Changing an antibody Fv against a GYD domain-containing protein

The target, a GYD domain-containing protein: MKFITLAKVRPGAWSRLTSELPAACYEGMKWAYVTYGQYDVAFEWEAKDLETANKVMKHMAGSDLLASETLVVASTLKEFGQV

The starting antibody Fv: VH: QVQLVQSGAEVKKPGSSVKVSCKASGGTIITYRISWVRQAPGQGLEWMGWIVELLDTENYAQKFQGRVIITADESSNTAYMELNSLKSEDTAVYYCAKVKPGEFILGRNQRKNGFDIWGQGTMVTVSS VL: DIVLTQTPLSLPVSLGDQASISCRSSQSLLDEDGNNVLHWYLQKPGQSPKLLIYKASNRDSGVPDRFSGSGSGTDFTLKISRVEAEDLGVYFCSQTYSDSSITFGAGTKLELK

Backbone model:
Amino acid sequence: MKFITLAKVRPGAWSRLTSELPAACYEGMKWAYVTYGQYDVAFEWEAKDLETANKVMKHMAGSDLLASETLVVASTLKEFGQV
Amino acid sequence: QVQLVQSGAEVKKPGSSVKVSCKASGGTIITYRISWVRQAPGQGLEWMGWIVELLDTENYAQKFQGRVIITADESSNTAYMELNSLKSEDTAVYYCAKVKPGEFILGRNQRKNGFDIWGQGTMVTVSS
Amino acid sequence: DIVLTQTPLSLPVSLGDQASISCRSSQSLLDEDGNNVLHWYLQKPGQSPKLLIYKASNRDSGVPDRFSGSGSGTDFTLKISRVEAEDLGVYFCSQTYSDSSITFGAGTKLELK
């Protein structure tokens, strides 16, 4: 199953983000971006089922992330163009 | 900063089982891909399997499928490798190792890295 | 399984020599992201292996710049520009291209003449 998490980074935590957050969820994480707007970071990750995903999200909640929102990907649009 | 410390040497009889522990410090073991690799005396390295406990994923080398069980425990921050039905050819040093985190290039995580942190090894001797 | 063939199996050197170790894979290790998924380790006597080079050409943290990796696809090389006493030991290549069949080369022993 694929998930997208949108989160704010805790004040003062930007210098630690890649070392702490990636360590907690890094193995399942596919894409990560720093964003502008309501959220500071967006990343795509995978888990085999919702139970596993809940375990991952609990680890994210114990990190430098605030106000996270996690979306379950329902389907993937066809890739535009070719590699 | 991450360290992996393994349990002490063991002497076992053929047909028995061994369970080697691998305790992490400076990190959270259930978030890592932990591999087990063994080395018979004077021989090369042989991969046995890996686990990512947080993701409930694991894989075993075909040679060990059915004889090896790899687990990890969050509360003790420890991974384990259990090898059953021991034979004399299982005499080896057993290592746990952590896979190096992937790099992000153009936002994409570049996984499939080597083993950046190794335990000190555990000698398992199987003799009659 | 992907077979890694190292040559030579033994490499006698004098300190200060350049050393070159080859690893050939039975199939391409170039993945979909353009990475060559081959790594190099040094194992000194009585010690655990230590990562030197990951993904063909990248030095791990703390590895001296006299170590360099090169190659692509099936043919890979580890070079040591000036061998020091601390570099003696056994060098292994390893591939993690398949997460279900990780393999190692047989090793190359770097030793004094």

The site combined a helix at Ala23–Tyr26, the loop and strand running on to Ala32, and a second helix bearing Lys55, Val56 and His59. All structures and binding outcomes here were computed, and none was measured in an assay.

HC and LC mark the antibody's heavy and light chains, each numbered sequentially; unmarked residues are the target's. Each variant was compared with the baseline, the best design up to that point.

Variant 1. HC L55Y replaced a CDR-H2 leucine that rested against Glu27. Placed in the starting design, it shifted predicted binding favorably and became the baseline. The tyrosine kept Glu27, reached Gly28 and Val56, and hydrogen-bonded to the backbone of Ala24 and Gly28. A larger side chain with a polar tip probably suited this mix of greasy surface and exposed backbone.

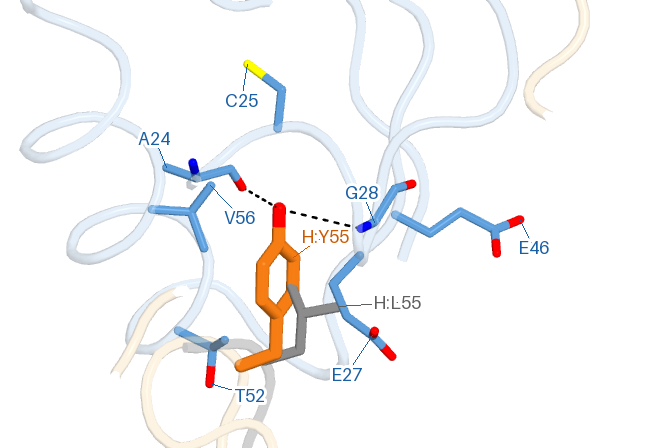
HC L55Y near Ala24, Glu27, Gly28 and Val56, with the old side chain gray, the new one orange and target residues blue. Here and below, any dashes link polar atoms that lie close in one sampled model; some don't hold up in repeat predictions, and the text doesn't count them.

Variant 2. HC Y55N swapped that ring, with its packing and backbone bonds, for a small amide. It made the antibody less sticky in the model. The asparagine lay against Tyr26 instead, and HC Thr31 and HC Leu54 slipped off Ala24. Polarity without reach seemed insufficient.

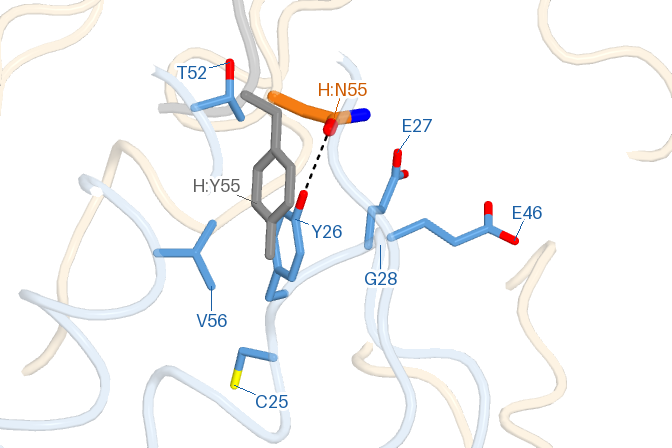
HC Y55N near Tyr26, Glu27, Gly28 and Val56.

Variant 3. HC F104L changed a CDR-H3 ring nestled against Leu21, Met29 and Ala32. The predicted verdict was a loss. Leucine kept Leu21 and Ala32 but missed Met29, suggesting that this hydrophobic patch needed the broader side chain.

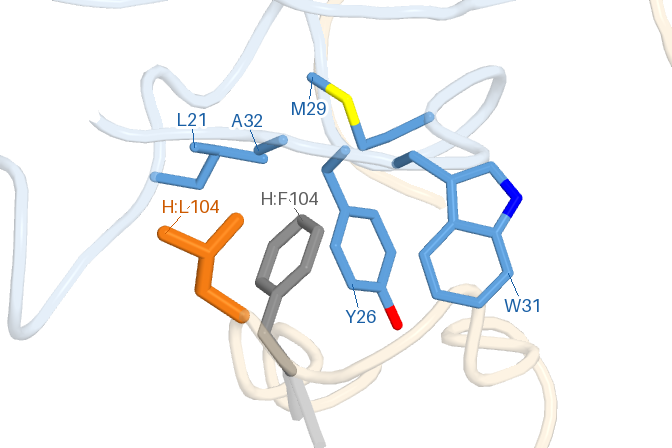
HC F104L near Leu21, Met29 and Ala32.

Variant 4. HC Y32V, Y55N, L106M and G107F came together. HC Tyr32 had grazed Ala23 and HC Leu106 had grazed Trp31, while HC Tyr55 gripped the Ala24–Gly28 stretch and HC Gly107 paired backbones with Ala32. The modelled complex weakened sharply, with no reliable placement of the antibody. HC Y55N had already hurt alone, but the blame could not be divided.

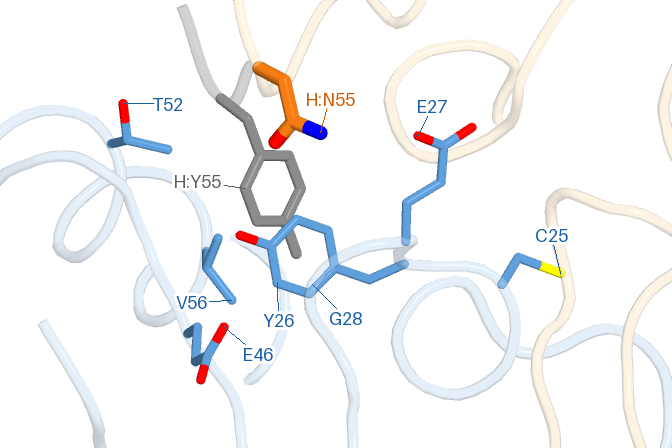
HC Y55N near Glu27, Gly28 and Val56.

Variant 5. HC D56Y replaced a CDR-H2 aspartate salt-bridged to Lys48. It left predicted binding about where it was, and the baseline stood. The ring lay against Lys48, Thr52 and Lys55, perhaps repaying the lost charge pair with packing.

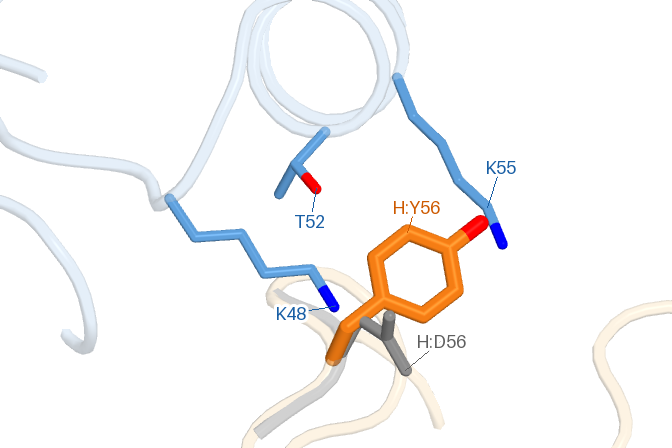
HC D56Y near Lys48, Thr52 and Lys55.

Variant 6. HC R33T shortened the CDR-H1 arginine that formed a salt bridge with Glu27. The antibody became far less sticky in the prediction. Threonine still hydrogen-bonded to Glu27, but HC Tyr55 lost its bond to Gly28 and other contacts shifted. A short, neutral donor apparently could not replace the long, positive one.

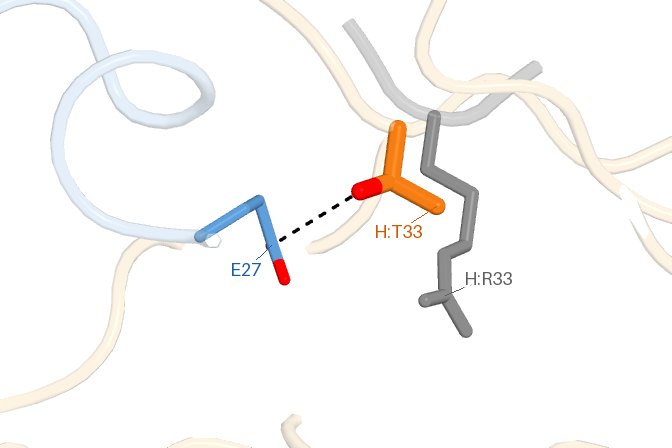
HC R33T beside Glu27.

Variant 7. HC Y32R, L54F, Y55F and G102K were combined. HC Leu54 had sat against Ala24, Lys55, Val56 and His59, next to HC Tyr55 and its backbone bonds; HC Tyr32 and HC Gly102 had brushed Ala23 and Tyr26, respectively. The computed verdict was a heavy loss, without a trustworthy pose. Losing the hydroxyl or crowding the helix may have contributed, but neither was isolated.

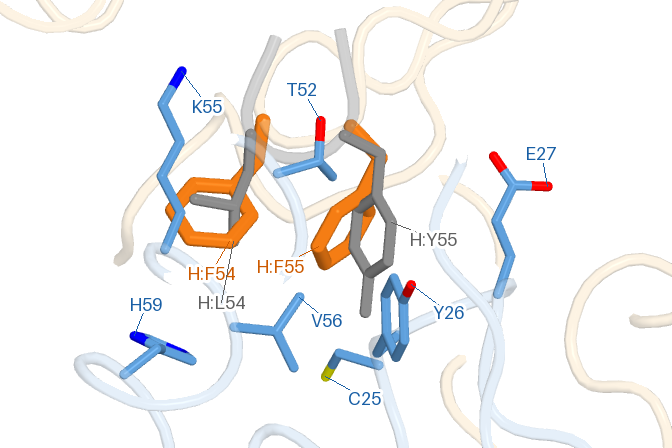
HC Y55F and L54F near Glu27, Lys55, Val56 and His59.

Variant 8. HC R108Y replaced a CDR-H3 arginine that leaned on Trp31, close to the like charge of Lys30. The modelled complex held about as before, so the change was not kept. The tyrosine only skimmed Met29. HC Gln110 picked up Tyr26 and Glu27 while HC Phe104 and HC Gly107 let go of Ala32, so gains and losses may have cancelled.

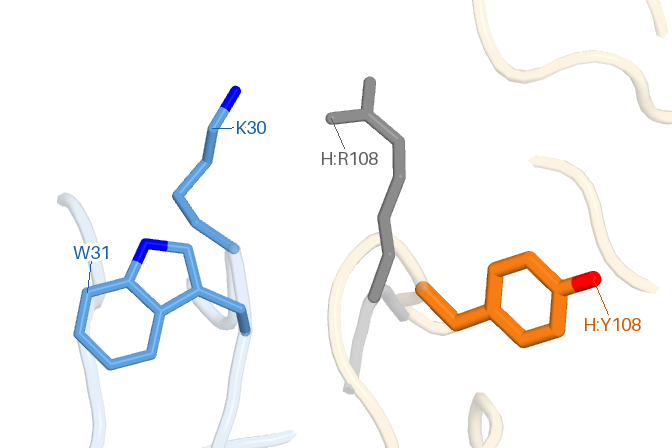
HC R108Y near Lys30 and Trp31.

Variant 9. HC N109Y changed a CDR-H3 asparagine that hydrogen-bonded to the backbone of Tyr26 and Met29 and paired its own backbone with Lys30. It moved predicted binding favorably and joined the baseline. Tyrosine kept the Lys30 pairing and packed across all three residues. Broad ring contact was probably worth more than the amide's bonds.

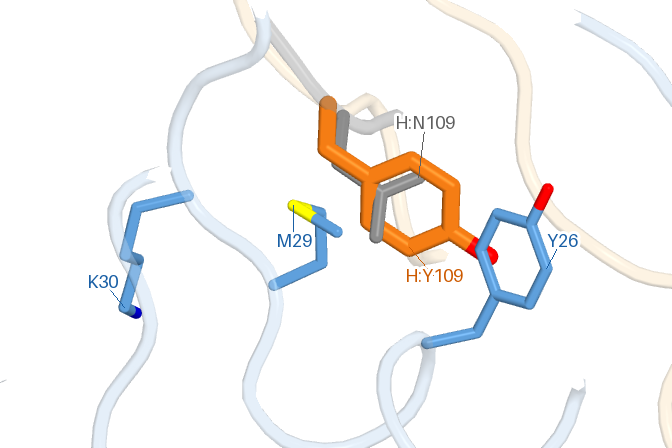
HC N109Y near Tyr26, Met29 and Lys30.

Variant 10. HC Y109V cut that ring, spread over Tyr26, Met29 and Lys30, to a short, branched side chain. It rendered the antibody much less sticky in the model. The backbone pairing survived, but valine packed only on Met29, which HC Phe104 no longer held. Valine was probably too small to cover the surface.

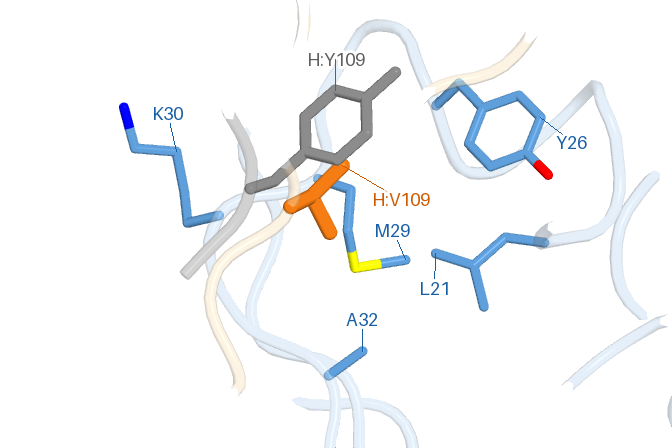
HC Y109V near Tyr26, Met29 and Lys30.

Variant 11. HC V52T, L54K, Y55N and G107A altered, in order, a contact with Glu27, the packing around Val56 and His59, the bonds to Ala24 and Gly28, and the residue paired with Ala32. The predicted verdict was a large loss, and the pose was uncertain. Making CDR-H2 so polar may have spoiled its packing, though no single change could be blamed.

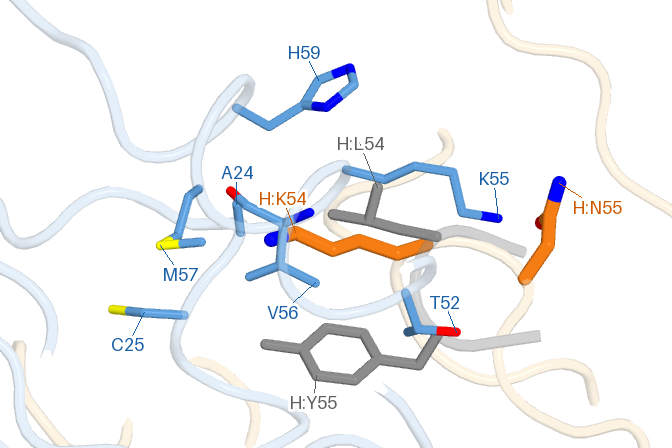
HC Y55N and L54K near Ala24, Lys55, Val56 and His59, with the variant laid onto the earlier design's pose.

Variant 12. HC L106R put a charge on a CDR-H3 position that only grazed Trp31. The computed complex stayed about as strong, and the baseline remained. Arginine made equally little contact, which probably explained the indifference.

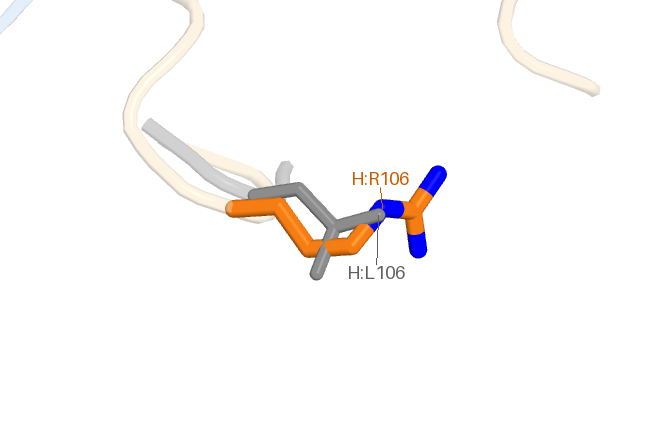
HC L106R, with no target residue close enough to draw.

Variant 13. HC Y109L exchanged the ring covering Tyr26, Met29 and Lys30 for leucine. It shifted predicted binding unfavorably. Leucine kept Tyr26, Met29 and the backbone pairing but lost the packing on Lys30. Its cost was smaller than valine's, consistent with coverage mattering here.

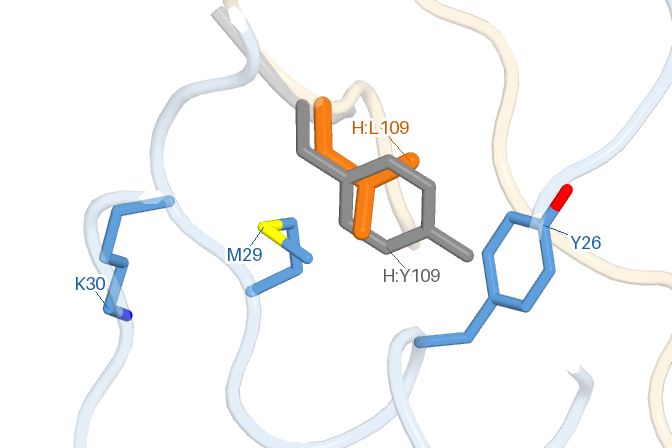
HC Y109L near Tyr26, Met29 and Lys30.

Variant 14. HC Y55L and Y109N restored the original residues where tyrosines had been gripping the Ala24–Lys30 stretch. They came with HC E103D and LC Y97L, at positions lacking steady target contact. The set left the antibody far less sticky in the prediction. HC Leu55 and HC Asn109 resumed their starting contacts, while the other two still made no lasting ones. Undoing both earlier gains was the likeliest cause.

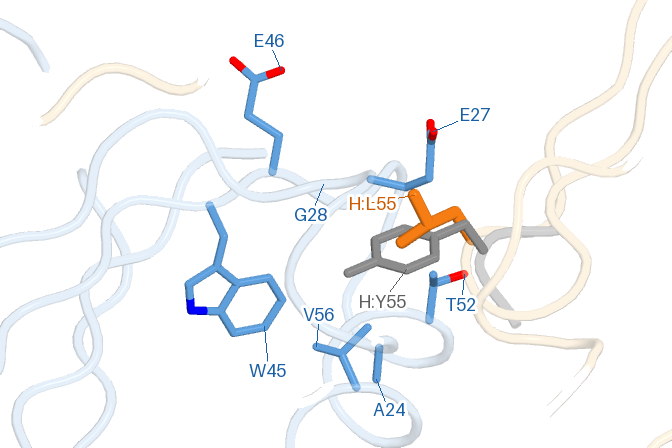
HC Y55L near Ala24, Glu27, Gly28 and Val56.

Variant 15. HC L54I, Y55D, D56Y and G107E changed the residues that had packed around His59, bonded to Ala24 and Gly28, bridged to Lys48 and paired with Ala32, respectively. The modelled verdict was a steep loss, with no dependable pose. An aspartate near Glu27 might have been repelled, but its effect was not separated from the rest.

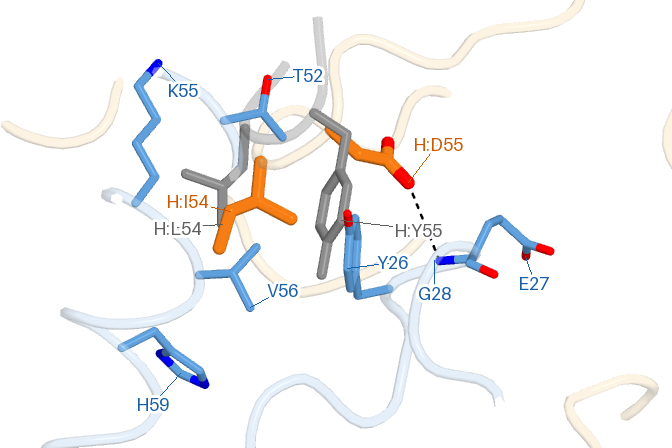
HC Y55D and L54I near Glu27, Val56 and His59.

Variant 16. HC W50Y, V99A, L106N and R111P were made together. The first two positions had no steady target contact, and HC Leu106 grazed Trp31. HC Arg111 packed on Glu27 and bonded to the backbone of Glu27 and Met29, but sat near the like-charged Lys30. The predicted complex strengthened, and all four changes entered the baseline. Proline gave up the arginine's contacts and nothing new formed, so contacts did not explain the gain. Less repulsion or a stiffer loop was possible, but no change could be credited alone.

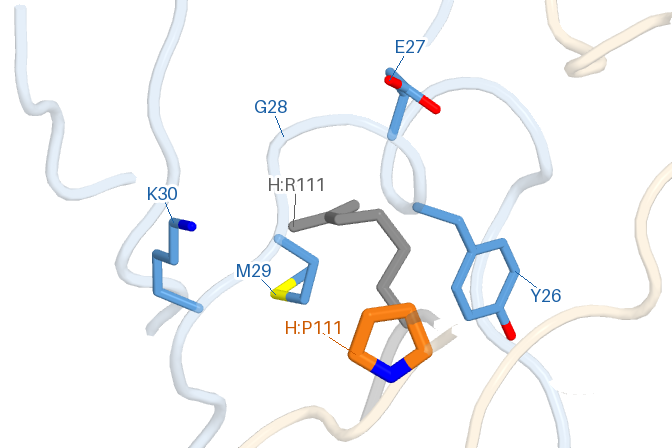
HC R111P near Glu27, Met29 and Lys30.

Variant 17. HC Y109P replaced the tyrosine that covered Tyr26, Met29 and Lys30 and paired backbones with Lys30. In the new baseline, it moved predicted binding sharply for the worse. Only the Met29 contact remained. Proline has neither an aromatic face nor a backbone NH, which likely cost both packing and pairing.

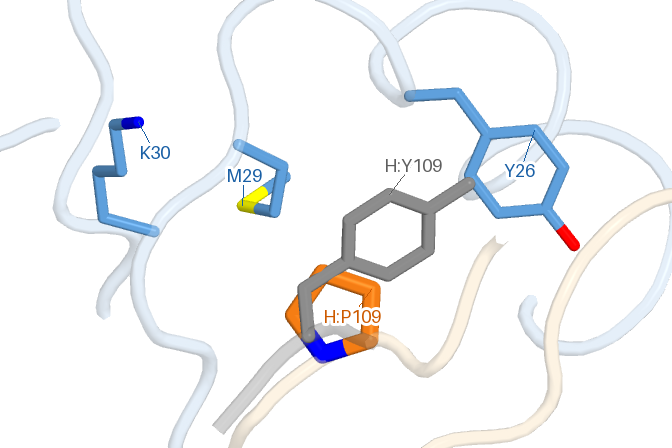
HC Y109P near Tyr26, Met29 and Lys30.

The best design overall was variant 16, carrying HC W50Y, L55Y, V99A, L106N, N109Y and R111P. Its modelled interface was confident, and its predicted binding was far better than the start's.

Its sequence: VH: QVQLVQSGAEVKKPGSSVKVSCKASGGTIITYRISWVRQAPGQGLEWMGYIVELYDTENYAQKFQGRVIITADESSNTAYMELNSLKSEDTAVYYCAKAKPGEFINGRYQPKNGFDIWGQGTMVTVSS VL: DIVLTQTPLSLPVSLGDQASISCRSSQSLLDEDGNNVLHWYLQKPGQSPKLLIYKASNRDSGVPDRFSGSGSGTDFTLKISRVEAEDLGVYFCSQTYSDSSITFGAGTKLELK

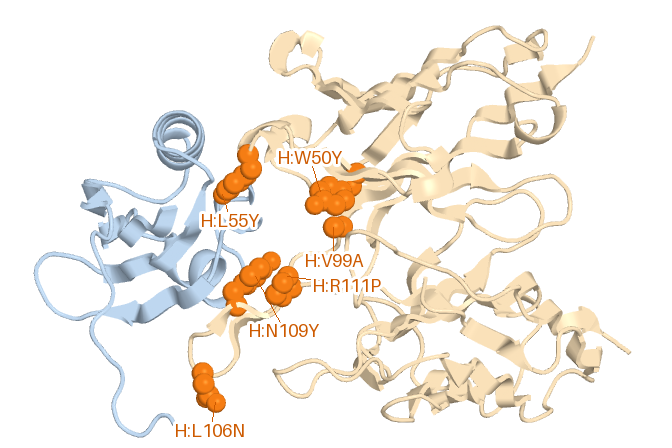
The final complex, with the target pale blue, the antibody pale orange and side chains that differ from the start as orange spheres.

For this target, the predictions favored aromatic side chains at three places: HC Tyr55 against Glu27, Gly28 and Val56, with a hydrogen bond to the Ala24 backbone; HC Phe104 on Leu21, Met29 and Ala32; and HC Tyr109 across Tyr26, Met29 and Lys30, with its backbone paired to Lys30. They also favored a long, positive residue at HC 33 to meet Glu27.

HC 56, 106 and 108 tolerated the single changes tried. HC Leu54 on the second helix and HC Gly107 along the strand looked worth keeping, although they were only changed in groups that also replaced HC Tyr55. The predictions argued against shrinking the three rings, giving up the Glu27 salt bridge, or putting proline where the backbone paired with the target's strand.